# Designing a minibinder for a DUF1311 domain-containing protein

The target is a DUF1311 domain-containing protein from Candidatus Melainabacteria bacterium.

Target sequence: MSDRSCSPAQIDAIATQLNAGNRDASNRLINECTLNLPGATQYFNDFRQNGEAILNGDPAATQRSEGIFRELANQERQLWSSMRDAANNRNPNGLCKMEIVEDAQAGPRINLTGDKCN

Starting binder: VSEAVESVLSEIAEVLGGVDPFYLSAEEEEKILEKLIKIVEEKIEKSEEGKREKEFILEILKIMKKVSKELRIGGFFLSLLKNFNKFFKNS

Computed backbone of the complex, before any changes:
């Protein structure tokens, strides 16, 4: 299993593509950064150990699994914020900007903006 | 891994193959999770083979749907699900 986090080198690569206005390259690099595989590996191991209790309706086991998924989601949001801040700060006049968009119906997502963000 | 469980995992993979999680809304993710839950429920109803593993998959999907709806997060759990087969094939 591979563990990935968004390294400083990966953020530099994102900022470079954002600065140049390369939407598709930026999105690809961002997508490579946003997966939290360490948490996913932990959940699958927990599921093996915890699965019988979940199937039997044990509320504590179910709540523990829900908590792991909440933590994974929170870690992803922290990665988005860190990535946005680092990339945008290195790219104050760049052709693309990274935004985290809060939509009442669609929920939060990453969006790239700019008139010349191609 | 039984043939029945591989059938479930294969159908889940087929549904997810047409989806780019990065662009999904939370509403779209919830609908896809509901579709996957129904698929697994039907596979359980049709065959006792691999029932425990299919029930584990069903519970994971239900938990993901509940948390996705609570937090209104799009795309994230489906991205995790694309790695899901590794868990059940590495047993």
């Amino acid at each position: 299993m591979s563990d990935r986090s968004c390294s400083p080198a990966q953020i530099d690569a994102i900022a470079t593509q954002l600065n140049a206005g390369n939407r598709d390259a930026s999105n690809r690099l961002i997508n490579e950064c946003t997966l939290n595989l360490p948490g996913a590996t932990q959940y699958f191991n927990d599921f093996r150990q915890n699965g019988e209790a979940i199937l039997n309706g044990d509320p504590a086991a179910t709540q523990r699994s829900e908590g792991i998924f909440r933590e994974l989601a929170n870690q992803e949001r922290q990665l988005w914020s860190s990535m946005r801040d680092a990339a945008n700060n290195r790219n104050p006049n760049g052709l693309c900007k990274m935004e985290i968009v809060e939509d009442a119906q669609a929920g939060p997502r990453i969006n790239l903006t700019g008139d010349k963000c191609n | 891994v039984s043939e029945a469980v591989e059938s479930v995992l294969s159908e889940i993979a087929e549904v997810l193959g047409g989806v780019d999680p990065f662009y999904l809304s939370a509403e779209e993710e919830e609908k896809i999770l509901e579709k996957l839950i129904k698929i697994v429920e039907e596979k359980i109803e049709k065959s006792e083979e691999g029932k425990r593993e299919k029930e584990f998959i069903l519970e994971i999907l239900k938990i993901m749907k509940k948390v996705s709806k609570e937090l209104r997060i799009g795309g994230f759990f489906l991205s995790l699900l694309k790695n899901f087969n590794k868990f059940f094939k590495n047993s």

Every structure and every change in binding described here is a computed prediction, not a measurement.

## Binder helix 3 and its surroundings

What happens when F56I, R72K and N83R are made together? The variant is predicted to boost binding and becomes the best design so far. In binder helix 3, I56 keeps the phenylalanine's contacts with target F47 and G51, and trades target L55 for E52. In helix 4, R83 hydrogen-bonds to the backbone of target L35, where asparagine had no steady partner. K72, in a loop, gives up the arginine's hydrogen bonds to the backbone of target A104 and Q105. All three edits are carried forward, though their separate effects are unknown.

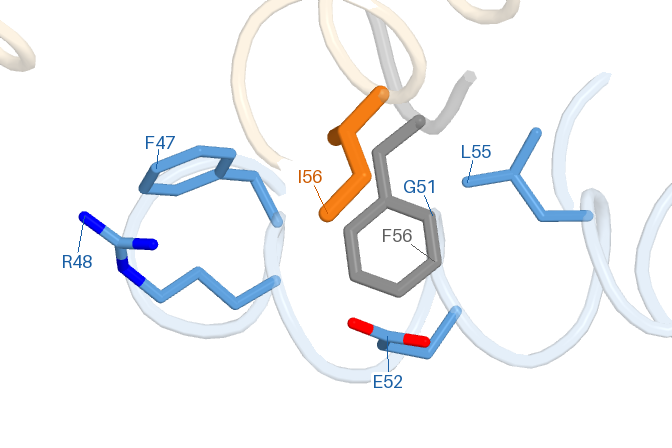
F56I near target F47, G51, E52 and L55, with the old side chain gray, the new one orange and target residues blue. In every panel, a dashed line is a polar contact in that particular model; some don't hold up in repeat predictions, and the text doesn't count them.

How does the design respond to E59F and K66F? Together they are predicted to diminish binding greatly, and no reliable complex emerges. Binder E59 lay against target I54 and L55, and binder K66 formed a salt bridge with target E66. Two bulky rings may be hard to accommodate along this side of helix 3, but without a trustworthy structure that is a guess.

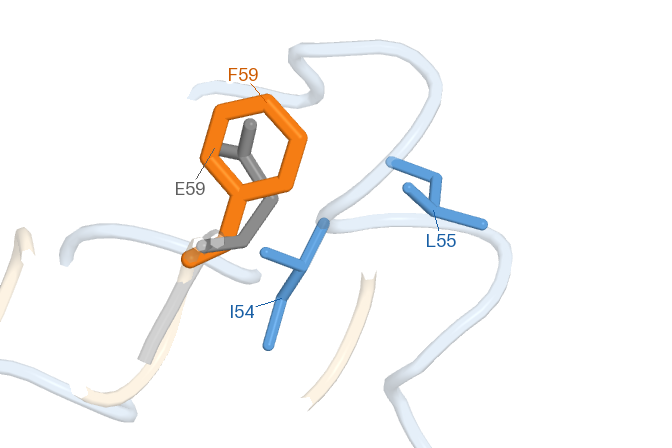
E59F beside target I54 and L55.

What about F22K, R52E, I56D and R83N? This set is also predicted to diminish binding greatly, leaving the binder's placement uncertain. The original side chains touched target I30 and I110, E52, F47 and L35, respectively. One plausible cost is D56, which would put a charge where isoleucine covered the target's F47 ring, though four edits share the result.

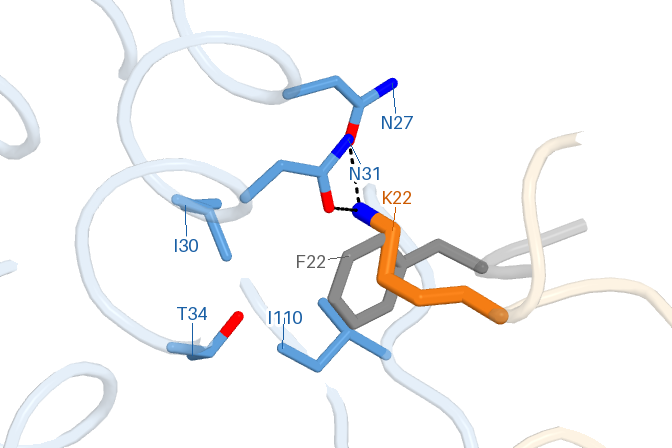
F22K near target N27, I30, N31 and I110.

Where do E59A, M64Q, K66V and G74E lead? They are predicted to diminish binding sharply, again with no dependable structure. Binder M64 rested on target F44 and F69, an oily patch that glutamine may suit less well. G74 sat in a loop close to target W80 and P108, where glutamate might lack room. The edits also shorten the side chains that met target I54 and E66.

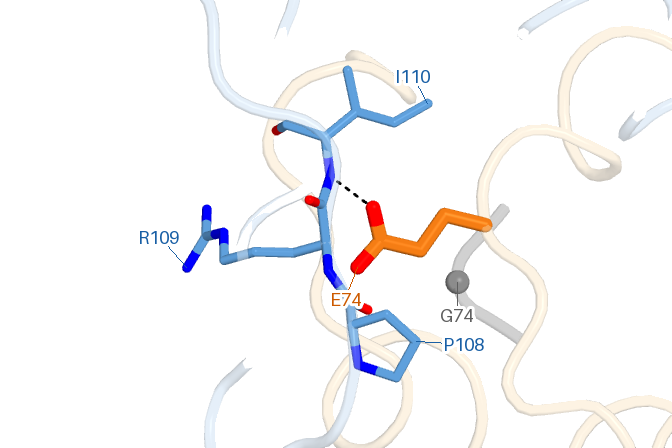
G74E near target P108, R109 and I110.

How do R52K and I56F fare? The pair is predicted to diminish binding. Binder K52 only grazes target L55, losing the arginine's salt bridge to target E52 and hydrogen bond to N56. F56 still meets target F47 and G51, but the salt bridge from binder E53 to target R48 disappears. Glycine leaves a shallow hollow on a helix, and the one at G51 may fit isoleucine better than a ring.

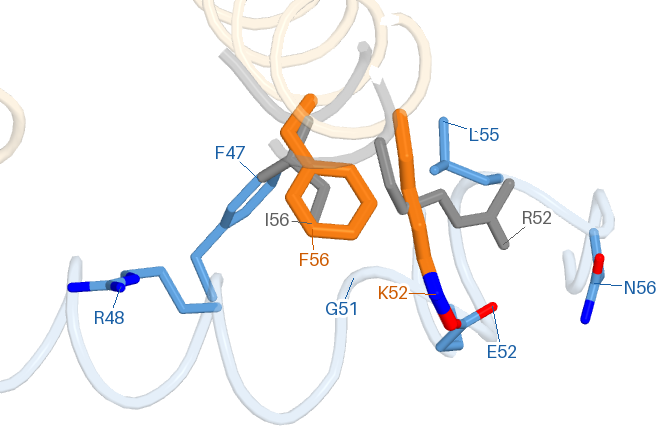
I56F and R52K facing target F47, G51, E52, L55 and N56.

What does R52N do alone? It is predicted to leave binding about the same, so R52 stays. Asparagine hardly reaches target E52 or L55, and the salt bridge and hydrogen bond are gone. Those bonds therefore seem to add little, which points toward I56F as the costlier edit in the previous variant.

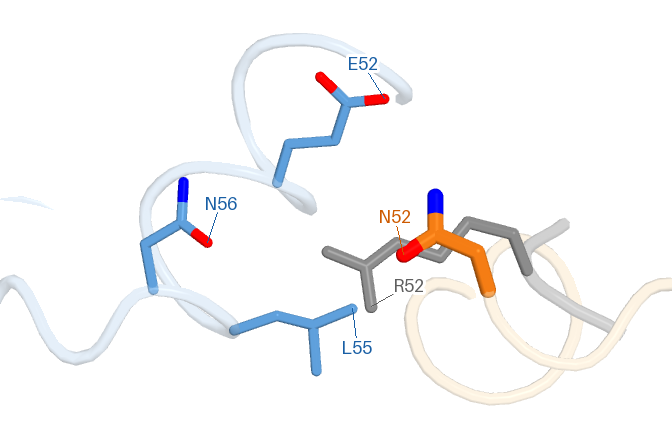
R52N beside target E52, L55 and N56.

## The loop before helix 2, and the face of helices 3 and 4

What follows from F22K, Y23F, R52E and E59F? Their combination is predicted to diminish binding, despite new contacts. Binder K22 adds a salt bridge to target E76 and hydrogen bonds to N31 and C33. F23 exchanges a hydrogen bond to target N27 for packing that includes I30 and I110, while F59 trades target L55 for T62. Binder E52 loses the arginine's polar bonds and brings a negative charge near the target's own E52. That repulsion, or the cost of burying lysine among oily residues, may outweigh the gains.

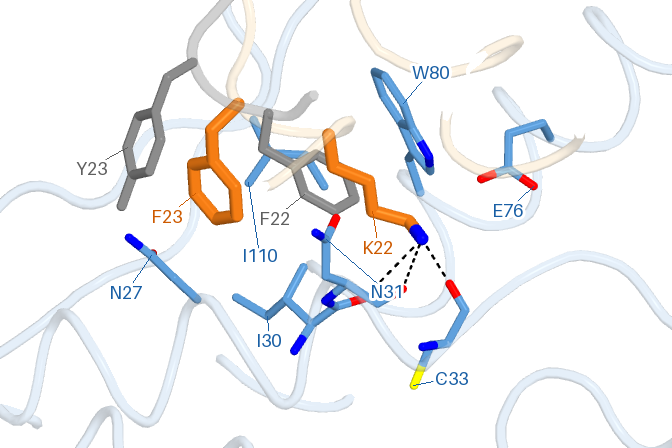
F22K and Y23F near target N27, I30, N31, E76, W80 and I110.

What is the effect of I56F with L80H? The variant is predicted to diminish binding. Here binder F56 lies on target G51 and L55 and no longer on F47. In helix 4, H80 leaves target F44 and F69 to touch L37 and hydrogen-bond to E76. Both edits withdraw nonpolar contact from the target's aromatic rings, a likely reason for the decline.

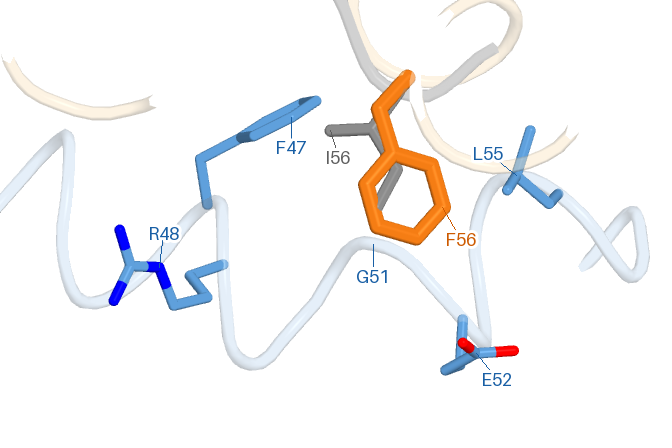
I56F near target F47, R48, G51 and L55.

How does K66L compare with the best design so far? Predicted binding is essentially unchanged, and the edit is not kept. Leucine still leans on target E66 but cannot form the lysine's salt bridge. Charge pairs at the edge of an interface compete with water, which may explain why this one is dispensable.

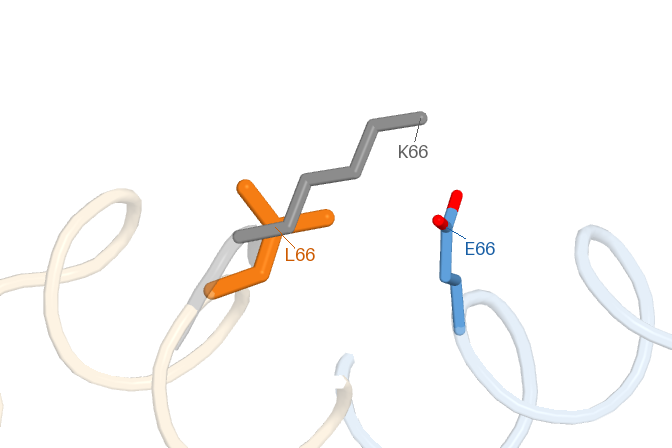
K66L beside target E66.

What comes of R52K, I56F, F77P and S79I? They are predicted to diminish binding. This time binder K52 keeps the salt bridge with target E52, while F56 shifts from that residue to L55. P77 still touches target F69, but proline lacks a backbone amide hydrogen and may strain helix 4. I79 cannot make the serine's hydrogen bond to target N31. Several causes are thus possible.

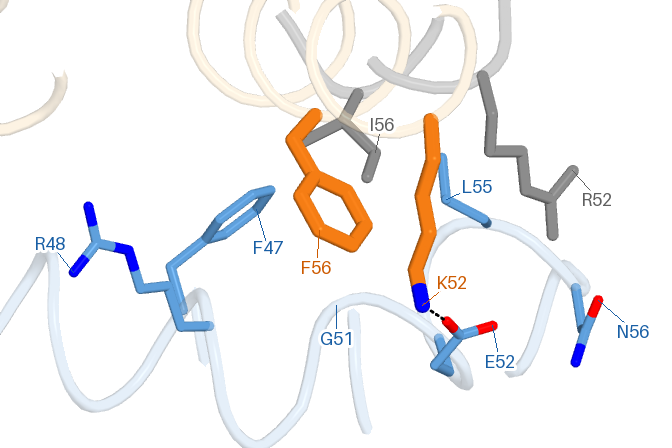
I56F and R52K near target F47, R48, G51, E52 and L55.

And E55Q with L80V? No appreciable change in binding is predicted, so neither edit is adopted. Binder Q55 rests on target L55 just as glutamate did, suggesting that the charge is unimportant. V80 keeps target F44 and exchanges F69 for L72, so a smaller nonpolar side chain appears acceptable there.

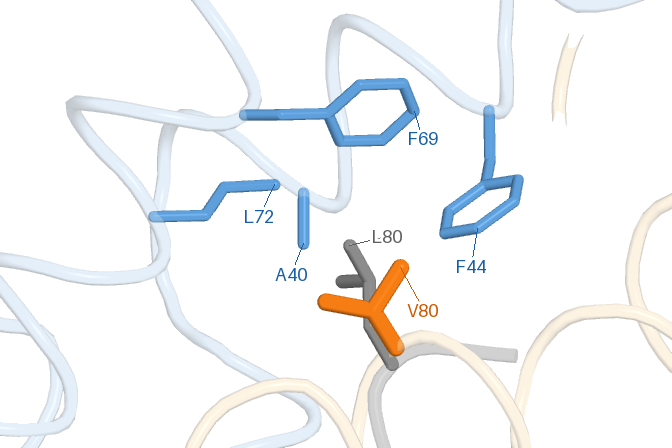
L80V among target A40, F44, F69 and L72.

What do I63F and F77A bring? The pair is predicted to diminish binding greatly. Binder F63 keeps target S65 and E66 but moves from F69 to F47, and A77 is too short to do more than brush F69. Both edits uncover the same target ring, and a new contact from binder F76 apparently does not compensate.

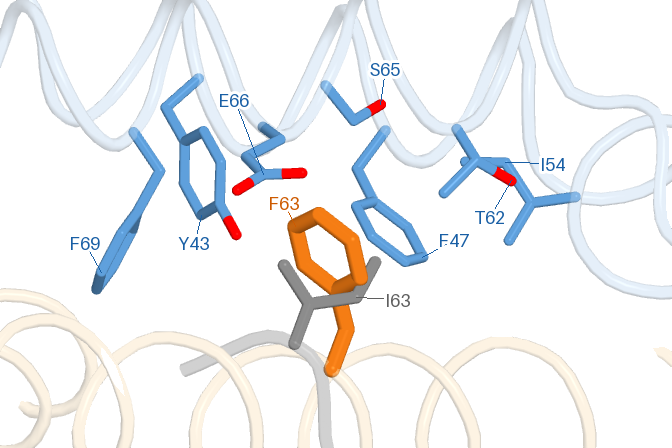
I63F near target F47, S65, E66 and F69.

How do S25V and I63N turn out? Binding is predicted to hold roughly steady, and the best design so far stands. In the loop, binder V25 sits more fully on target A106 than serine did. N63 retains the isoleucine's packing on target S65, E66 and F69, adding hydrogen bonds to S65 and the E66 backbone. A compact polar residue may be tolerated because it finds partners while staying against F69.

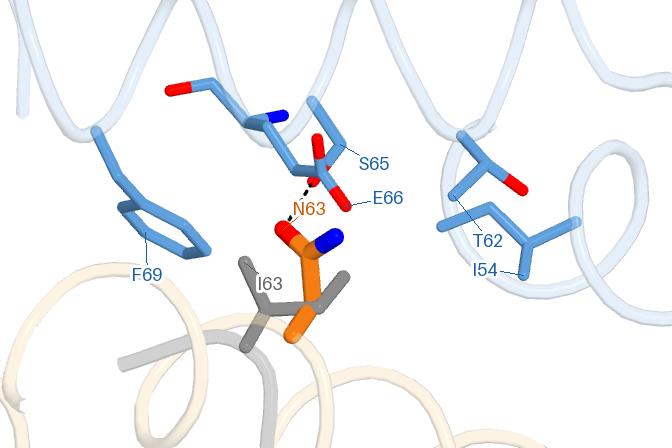
I63N beside target S65, E66 and F69.

## The end of helix 3 and the flanking contacts

What does L71E do by itself? It is predicted to boost binding and joins the best design so far. At the end of binder helix 3, leucine lay against target R70, with a backbone hydrogen bond to target R77. Glutamate keeps both, touches A73, and forms salt bridges with the two arginines. Matching the charge of this positive patch is the likely source of the gain.

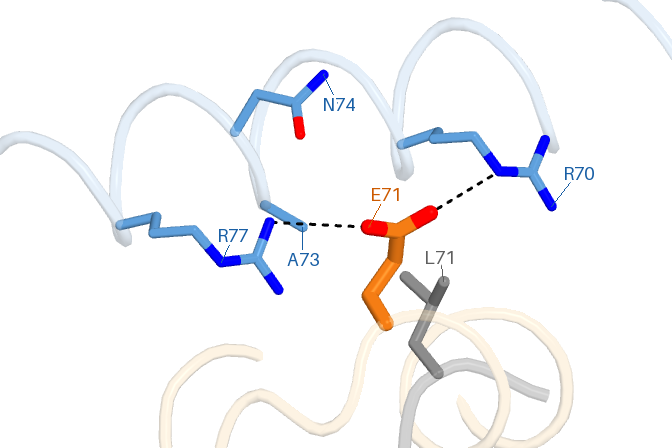
L71E near target R70, A73 and R77.

What is the result of F22A, L24N, R52H and I56F? The set is predicted to diminish binding. Binder A22 touches only target N27, giving up the ring's packing on I30 and W80 and the backbone hydrogen bond with I110. N24 remains peripheral, H52 hydrogen-bonds to target E52, and F56 slips off target F47. The lost nonpolar contacts at positions 22 and 56 are plausible causes.

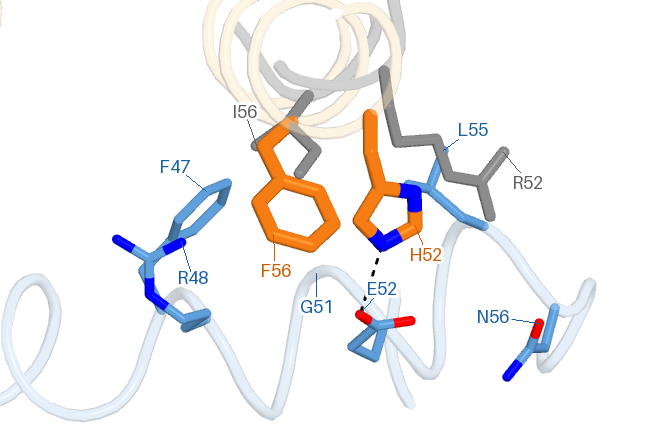
I56F and R52H near target F47, R48, G51, E52 and L55.

How does the design take Y23F, L24V, I73T and F88L? This variant is predicted to boost binding, and all four edits pass into the best design so far. Binder F23 loses the tyrosine's hydrogen bond to target S26 but gains I30 and N31, while neighboring F22 extends to target M83. V24 stays marginal, T73 retreats from target E76 and R77, and L88 keeps target F47 but leaves F44. Closer packing of the two loop rings could explain the gain, although no edit is isolated.

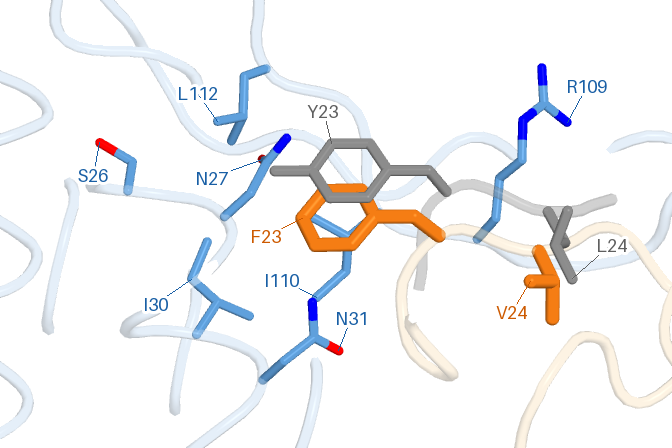
Y23F and L24V near target S26, N27, I30, N31 and I110.

What about E70R together with F84M? The pair is predicted to boost binding, giving a new best design so far. Binder R70 replaces a salt bridge to target R70 with a nearby like charge, so its contacts do not explain the gain. M84 covers target F44 and F47 as phenylalanine did, while binder I57 now reaches target F47 and binder I60 reaches Y43. Flexible methionine may let the helices settle closer, but its contribution cannot be separated.

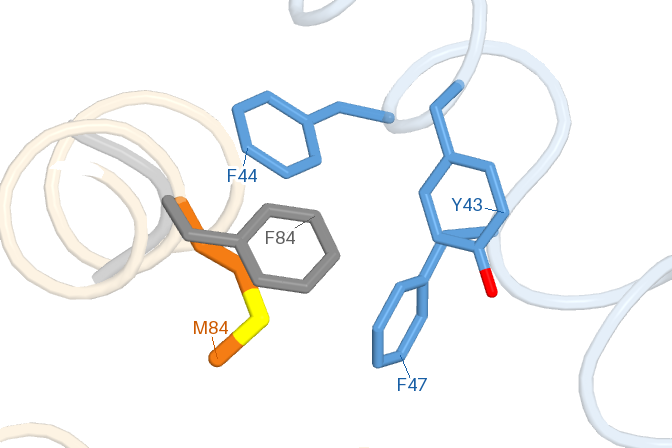
F84M beside target Y43, F44 and F47.

What happens with F22I, I56F, F77I and M84K? They are predicted to diminish binding greatly. Binder I22 keeps target I30, W80 and I110 but loses N31, L35 and M83. F56 loses target E52 and L55, I77 scarcely meets target F69, and K84 has no steady partner where methionine covered F44 and F47. Thinner nonpolar packing at several sites probably accounts for the drop.

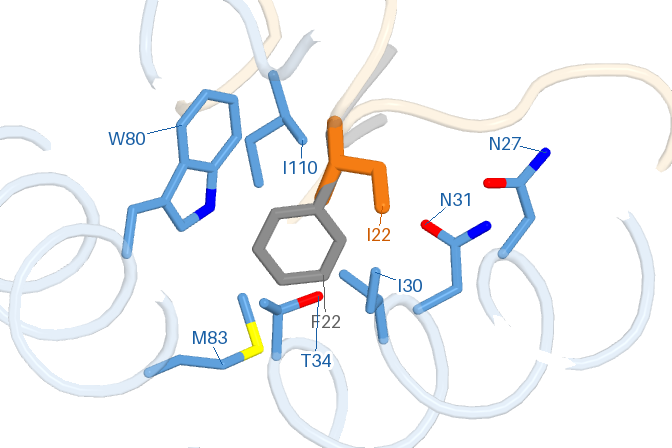
F22I near target I30, N31, W80, M83 and I110.

## The whole interface

The best design overall carries Y23F, L24V, F56I, E70R, L71E, R72K, I73T, N83R, F84M and F88L. It is predicted to bind far better than the starting binder, with a confidently modelled interface.

Final binder: VSEAVESVLSEIAEVLGGVDPFFVSAEEEEKILEKLIKIVEEKIEKSEEGKREKEIILEILKIMKKVSKREKTGGFFLSLLKRMNKFLKNS

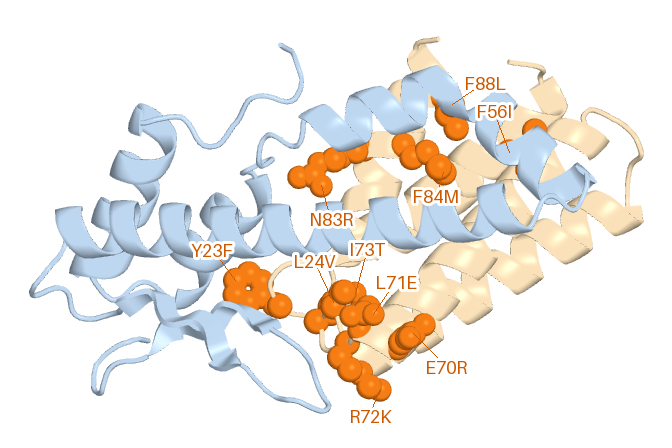
The final complex, with the target pale blue, the binder pale orange and side chains that differ from the start as orange spheres.

The predictions favor nonpolar cover for target F44, F47 and F69, supplied by binder I56, I60, M64, F77, L80, M84 and L88. Over target G51 they favor isoleucine at binder position 56: every variant restoring phenylalanine is predicted to diminish binding, though each carries other edits. Binder position 63 appears to need a compact side chain that stays on target F69.

At a second patch, around target I30, W80 and I110, the predictions favor phenylalanines at binder positions 22 and 23. Among polar contacts, the clearest support is for glutamate at binder position 71, near target R70 and R77, although its salt bridges are not seen in the final model. Binder R83, which reaches the backbone of target L35, is retained but never tested alone. The salt bridges of binder R52 and K66 appear optional.

The predictions weigh against sets of edits that shrink binder F22 or F77, put charged or polar residues at positions 22, 56, 64, 80 or 84, or add rings at positions 59, 63 and 66. New hydrogen bonds and salt bridges do not appear to repay the loss of nonpolar packing on this target.